Mutating an antibody Fv against an SNase-domain protein

The target is a Patescibacteria group protein with an SNase domain and an OB-fold nucleic acid-binding-like fold.

Target sequence: MPKTKITEVIDGDTIKGPRKTFIRLAGVDAPEMGTKGGAAAKNELKDMVLGKTVSYTEDAISYGRIVGEVKLGSKSVNREMKKFVKKI

Starting heavy (HC) and light (LC) chains, each numbered sequentially: VH: EVQLVESGGGLVQPGGSLRLSCAASGFTISNYVMHWVRQAPGKGLEWVAAIDPNDGNTYYADSVKGRFTISADTSKNTAYLQMNSLRAEDTAVYYCSRHDPQSPKTVWGQGTLVTVSS VL: DIQMTQSPSSLSASVGDRVTITCRASQDIRNQLAWYQQKPGKAPKLLIYSATNLKSGVPSRFSGSRSGTDFTLTISSLQPEDFATYYCQQIKSKLRTFGQGTKVEIK

The predicted pose of the binder on its target:
């Protein structure tokens, strides 16, 4: 399972690693950044993964951008973010 | 607030040129693939071109390849479509789109009309 | 190129009807398909992403399904605001393609 360090969190469902690596969290529908919920979702994801190394699946690739399941150790980042988005 | 605003459409003679602009606000275009999609009057949607402003890679539909050039200026947060050697069949409303097929983050502008007529 | 064959090209329906629109891909595109709604004079609006996922804010009467290379958009109980043209788009290839569209009209 490929791994990458997270150097940037774009929004509540999109993260970025080095060398222009973009990963979209499959199945997470975070609010847009221009909304109150959007900032909250981005900050939650940032707190969880920024600066850390995650493992991920490549469920789909579009223009070199990955869509997949992201894990931090045994923790599913996708599941945690889906739960968070549901509450807000 | 995320917005895309197209401009630069108008009436042009066959063989002419036109440059469309797509000004983005509320997000940084280098984080997304930007697209142009067109719709001829009374017809369906046709994908035209894409650019990844992060690395500058571009892609074109066969119908416009060699005549149209998509570009981006990340300092102005704006994408462009340079249209050369225009033909009557290029007449359409041109939409700019921030597009990610596996994401709910797809956004469209309201379009700009290009009319190619003698 | 990947062709998307959308059917029907148009249909007439009454409020409350169940509406089914289909797209067939010319090759395997997995779940890399989106559905859009477009009203006259407006830009398209995303309804379904990844073939089956409902975009937040879209009414639950809309649903998407996949069987192999066949994709279906279903409106379980048509409402007045659902009269529009619907498009599928394959997103597997860098050269995107749309289905021809399905115009849904009031009976």
């Amino acid at each position: 399972m490929p791994k990458t360090k997270i150097t940037e969190v774009i929004d509540g469902d999109t993260i970025k690693g080095p060398r222009k690596t973009f990963i979209r969290l499959a199945g997470v529908d975070a609010p847009e950044m221009g909304t109150k919920g959007g900032a909250a979702a981005k900050n939650e994801l940032k707190d969880m993964v920024l600066g850390k190394t995650v493992s991920y699946t490549e469920d789909a690739i579009s223009y070199g951008r990955i869509v997949g399941e992201v894990k931090l150790g045994s923790k599913s980042v996708n599941r945690e973010m889906k739960k968070f988005v549901k509450k807000i | 607030e995320v917005q895309l605003v197209e401009s630069g459409g108008g009436l042009v003679q066959p063989g002419g040129s036109l440059r469309l602009s797509c000004a983005a606000s509320g997000f940084t275009i280098s984080n997304y693939v930007m697209h142009w999609v067109r719709q001829a009057p009374g017809k369906g949607l046709e994908w035209v071109a894409a650019i990844d402003p992060n690395d500058g890679n571009t892609y074109y539909a066969d119908s416009v390849k060699g005549r149209f050039t998509i570009s981006a200026d990340t300092s102005k947060n704006t994408a462009y479509l340079q249209m050369n050697s225009l033909r009557a069949e290029d007449t359409a409303v041109y939409y700019c789109s921030r597009h990610d097929p596996q994401s709910p983050k797809t956004v469209w502008g309201q379009g700009t009309l290009v009319t190619v007529s003698s | 190129d990947i062709q998307m064959t959308q059917s029907p090209s148009s249909l007439s329906a009454s409020v409350g009807d169940r509406v089914t629109i289909t797209c067939r891909a010319s090759q395997d595109i997995r779940n890399q398909l989106a559905w859009y709604q477009q009203k006259p004079g407006k830009a398209p609006k995303l309804l379904i992403y990844s073939a089956t996922n409902l975009k937040s804010g879209v009414p639950s009467r809309f649903s998407g399904s996949r069987s192999g290379t066949d994709f279906t958009l279903t409106i379980s109980s048509l409402q007045p605001e659902d009269f529009a043209t619907y498009y599928c788009q394959q997103i597997k290839s860098k050269l995107r393609t749309f289905g021809q569209g399905t115009k849904v009209e009031i009976k």

All structures and outcomes here are model predictions, and none comes from an experiment.

The first variant is HC P104T/LC N53G. HC P104 rests on target D29, and LC N53 grazes target G27. The pair is predicted to be advantageous and becomes the working design. T104 keeps the D29 contact and hydrogen-bonds to target R24, while G53 has no stable partner. The added hydroxyl is a plausible cause, though neither mutation is tested alone.

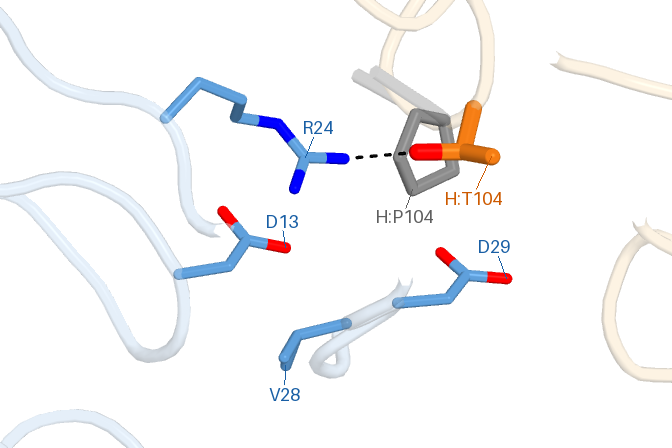
HC P104T, old side chain gray and new orange, with target D13, R24, V28 and D29 in blue. Throughout, dashed lines are the polar contacts of just the one model drawn; only those that persist from model to model count as bonds in the text.

HC H35Y/LC Y49L replaces a histidine packed against target Y63 and a framework tyrosine that brushes target G27. It is predicted to be severely damaging and is dropped. Neither new residue holds a contact. Tyrosine may be too large for the space beside target Y63, but the framework change could also contribute.

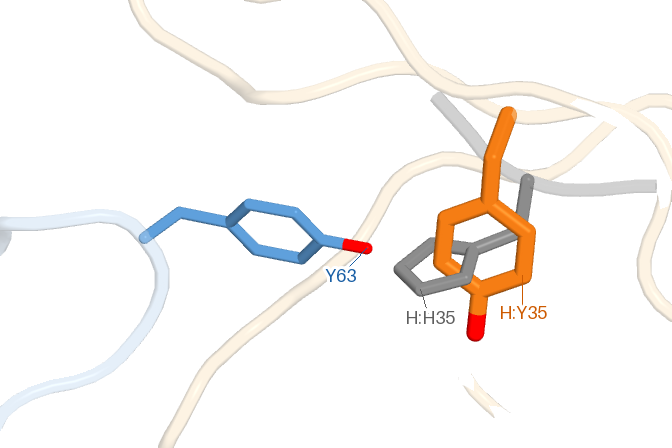
HC H35Y beside target Y63.

In HC D52E/LC R30K, the original aspartate forms a salt bridge with target R65, and the arginine only skims target D59. This variant is predicted to be damaging. E52 lies against target Y63 without the bridge, and K30 makes no lasting contact. The longer acid may fit poorly despite its conserved charge.

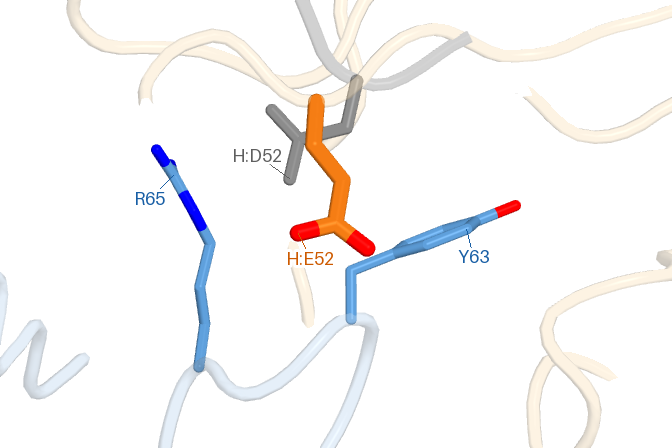
HC D52E with target Y63 and R65.

Next is HC D100Y/LC Y49V. HC D100 packs and pairs charges with target R24, while LC Y49 lightly touches target G27. The prediction is that the change is damaging. Y100 hydrogen-bonds to the target backbone at F22, I23, R24 and I66, and V49 is disengaged. The new bonds may not repay the lost salt bridge, although the LC mutation clouds that reading.

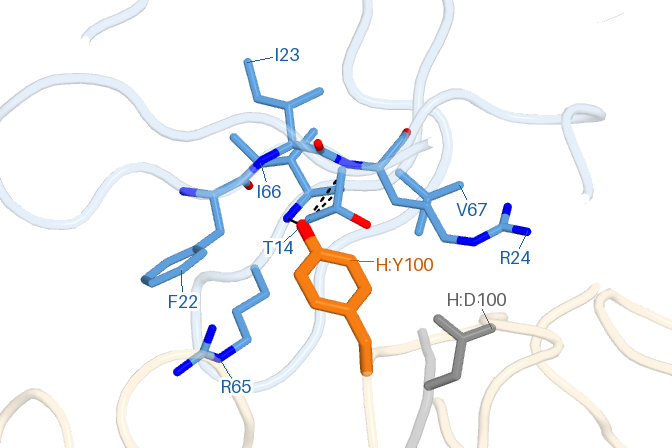
HC D100Y among target F22, I23, R24, R65 and I66.

HC Q102W/LC K94L alters a glutamine that lies on target R24 and A26 and bonds to the G27 backbone, and a lysine that packs against target Y63. It is predicted to be damaging. L94 preserves the lysine's contacts. W102 reaches target V67 but gives up the G27 hydrogen bond, and HC T104 loses its bond to R24. The bulky ring may disturb this polar network.

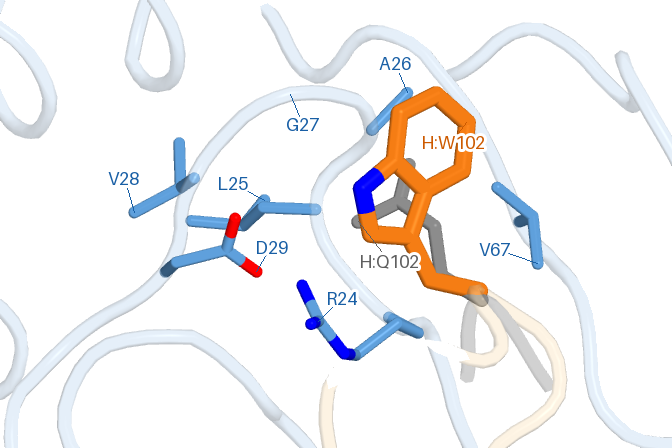
HC Q102W near target R24, A26, G27 and V67.

In HC N54S/H99D, the asparagine starts against target K20, while the histidine bonds to target S62 and touches Y63. Predicted to be advantageous, both mutations enter the working design. S54 makes a backbone hydrogen bond with K20, and D99 stays on Y63 without the S62 bond. HC P101 also gains target F22 and V67. Smaller side chains may let the loops settle better, but the credit cannot be divided.

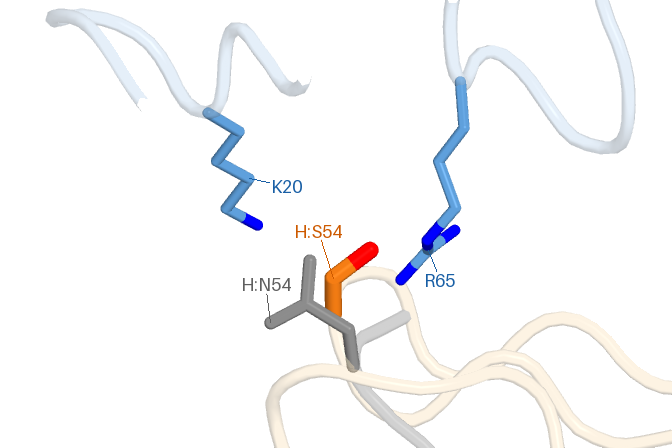
HC N54S with target K20 and R65.

HC D55E/Q102E changes an aspartate at the fringe of target K20 and the glutamine now touching target R24, A26, G27 and V67. The pair is predicted to be tolerated, with no real gain, and is not kept. E55 remains peripheral, while E102 retains the glutamine's contacts and adds a salt bridge to R24. HC D100 now sits near the like-charged target D13, which may offset that bridge.

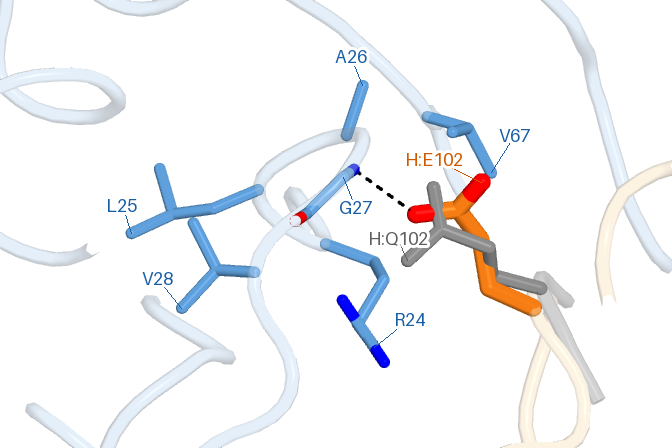
HC Q102E alongside target R24, A26, G27 and V67.

LC S56K replaces a serine that meets target D29 through packing and a backbone hydrogen bond. It is predicted to be tolerated, leaving the working design unchanged. K56 finds no steady partner, suggesting that this contact is dispensable.

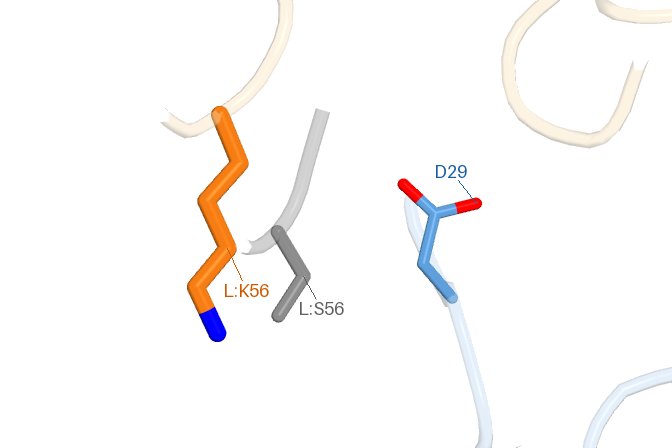
LC S56K and target D29.

HC D52F/LC K94F puts rings in place of the aspartate paired with target R65 and the lysine on target Y63. The result is predicted to be neutral and is not carried forward. F52 packs against target F22 and R65, and F94 keeps the Y63 contacts. The salt bridge at HC 52 thus seems replaceable, perhaps by packing that glutamate did not supply.

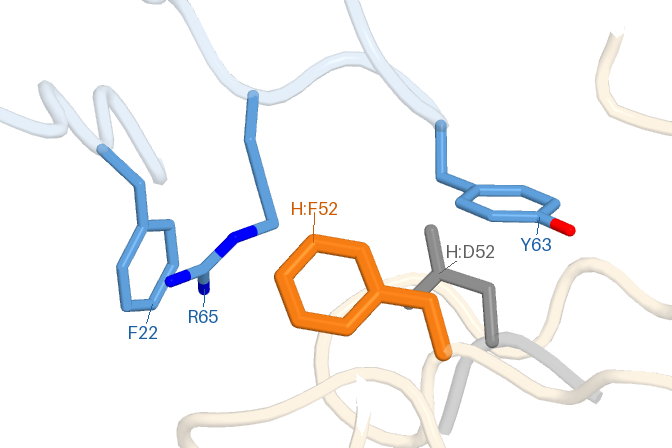
HC D52F with target F22, Y63 and R65.

HC D100R reverses the charge of the residue paired with target R24. The mutation is predicted to be damaging. R100 forms salt bridges with target D11 and D13 and bonds to T14, but brings its positive charge close to R24. Together with the tyrosine variant, this suggests that the position favors an acid.

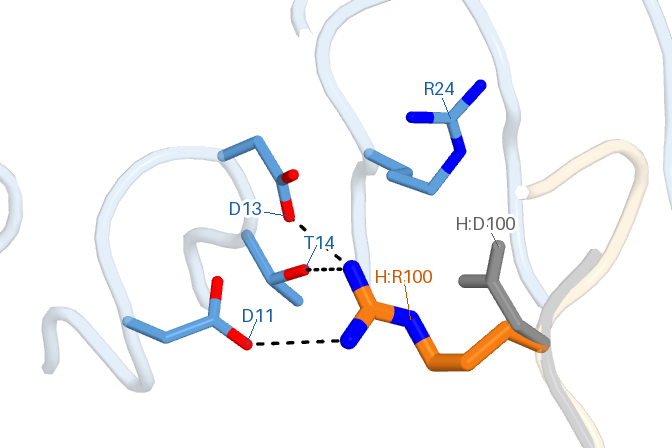
HC D100R among target D11, D13, T14 and R24.

HC Y32K replaces a tyrosine in only glancing contact with target I10, D11 and R65. It is predicted to be advantageous and joins the working design. K32 forms a salt bridge with D11, and HC T104 gains a hydrogen bond to target D29. The benefit likely comes from exchanging a loosely engaged ring for a complementary charge.

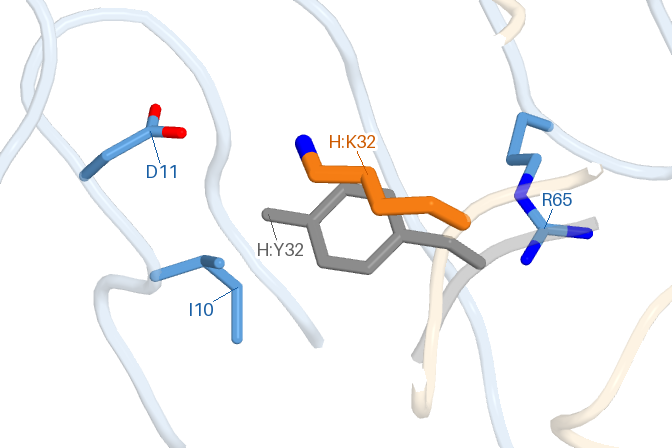
HC Y32K near target I10, D11 and R65.

In HC P101L/LC K94I, the proline sits on target R24 and R65, and the lysine on target Y63. This combination is predicted to be damaging. L101 extends to target Y63 and V67, but I94 lacks the lysine's backbone hydrogen bond, and HC H35, A50 and Y59 all lose Y63. Disruption of the pocket around that tyrosine is the likely cost, from either mutation or both.

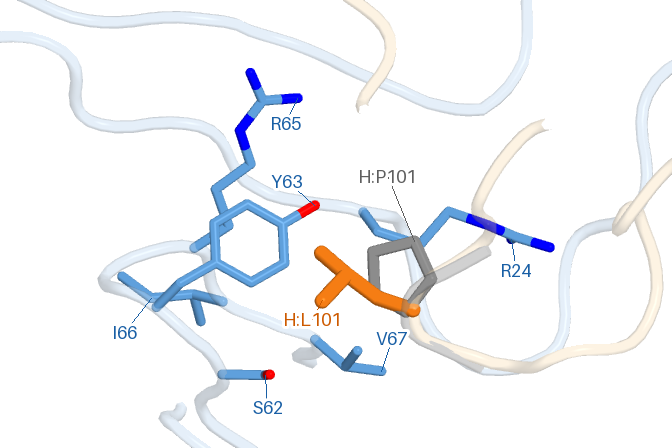
HC P101L with target R24, Y63, R65 and V67.

HC Y59D/LC I91T changes a ring packed against target Y63 and an isoleucine that scarcely reaches target S62. It is predicted to be damaging. T91 gains a backbone hydrogen bond with S62, but D59 hardly touches Y63, and HC D99 loses it too. Thinner packing around Y63 probably outweighs the new bond.

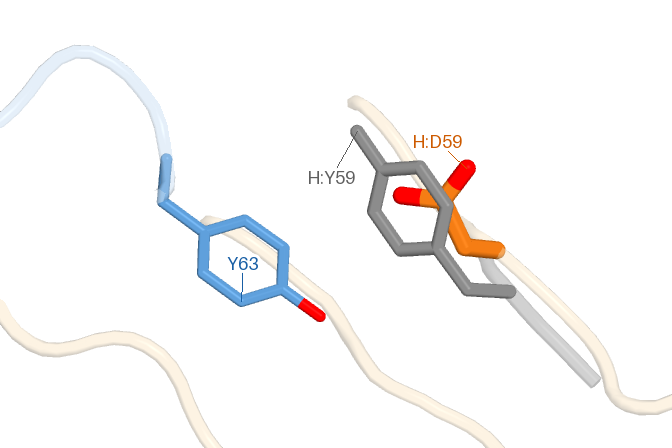
HC Y59D beside target Y63.

HC T104Y enlarges the threonine that hydrogen-bonds to target R24 and D29. The substitution is predicted to be damaging. Y104 bonds and packs with D29 but, like the original proline, makes no bond to R24. A short hydroxyl side chain seems better placed to reach both.

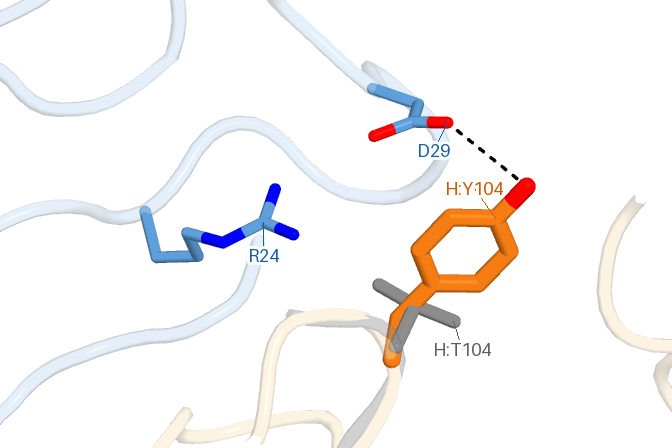
HC T104Y with target R24 and D29.

HC V33F replaces a valine resting against target Y63. It is predicted to be strongly damaging. F33 touches both Y63 and target R65, while HC A50 loses Y63 and HC P101 loses R65. The ring probably crowds its neighbors away from the target.

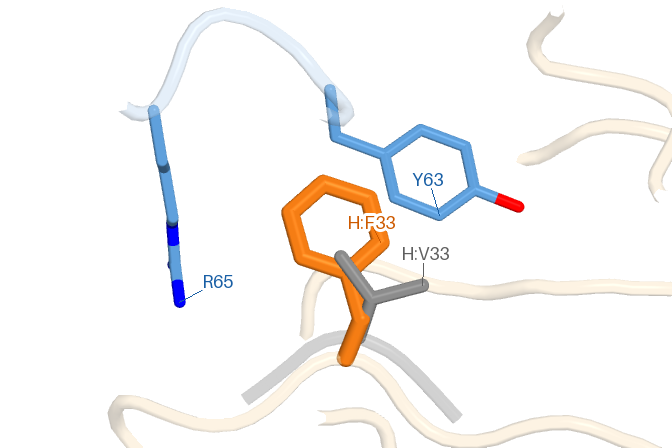
HC V33F next to target Y63 and R65.

The best design carries HC Y32K/N54S/H99D/P104T and LC N53G, and is predicted to be a large improvement on the start, with a confidently modelled interface.

Final sequences: VH: EVQLVESGGGLVQPGGSLRLSCAASGFTISNKVMHWVRQAPGKGLEWVAAIDPSDGNTYYADSVKGRFTISADTSKNTAYLQMNSLRAEDTAVYYCSRDDPQSTKTVWGQGTLVTVSS VL: DIQMTQSPSSLSASVGDRVTITCRASQDIRNQLAWYQQKPGKAPKLLIYSATGLKSGVPSRFSGSRSGTDFTLTISSLQPEDFATYYCQQIKSKLRTFGQGTKVEIK

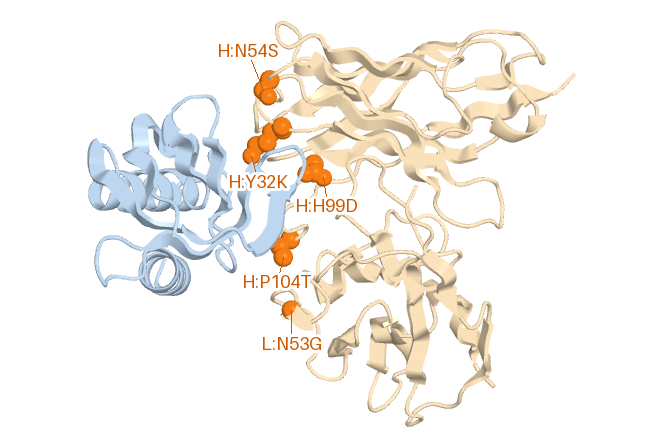
The whole final complex, target pale blue and binder pale orange, with mutated side chains as orange spheres.

The predictions favor a binder that closely surrounds target Y63 with HC V33, H35, A50, Y59 and D99 and LC K94 and R96. HC 33 appears to need a compact side chain, and paired mutations point, less firmly, to histidine at HC 35, an aromatic ring at HC 59 and proline at HC 101.

Beyond this pocket they favor matched polar groups: lysine at HC 32 for target D11, aspartate at HC 100 for target R24, and threonine at HC 104 between target R24 and D29. HC R98 and K105 pair with target E32, though neither is varied. There seems to be room for aspartate or phenylalanine at HC 52, and glutamine or glutamate at HC 102. The predictions disfavor added bulk at HC 33 or 35, reversed charge beside target R24, and large rings that gain contacts at the expense of the polar bonds made by HC 100, 102 and 104.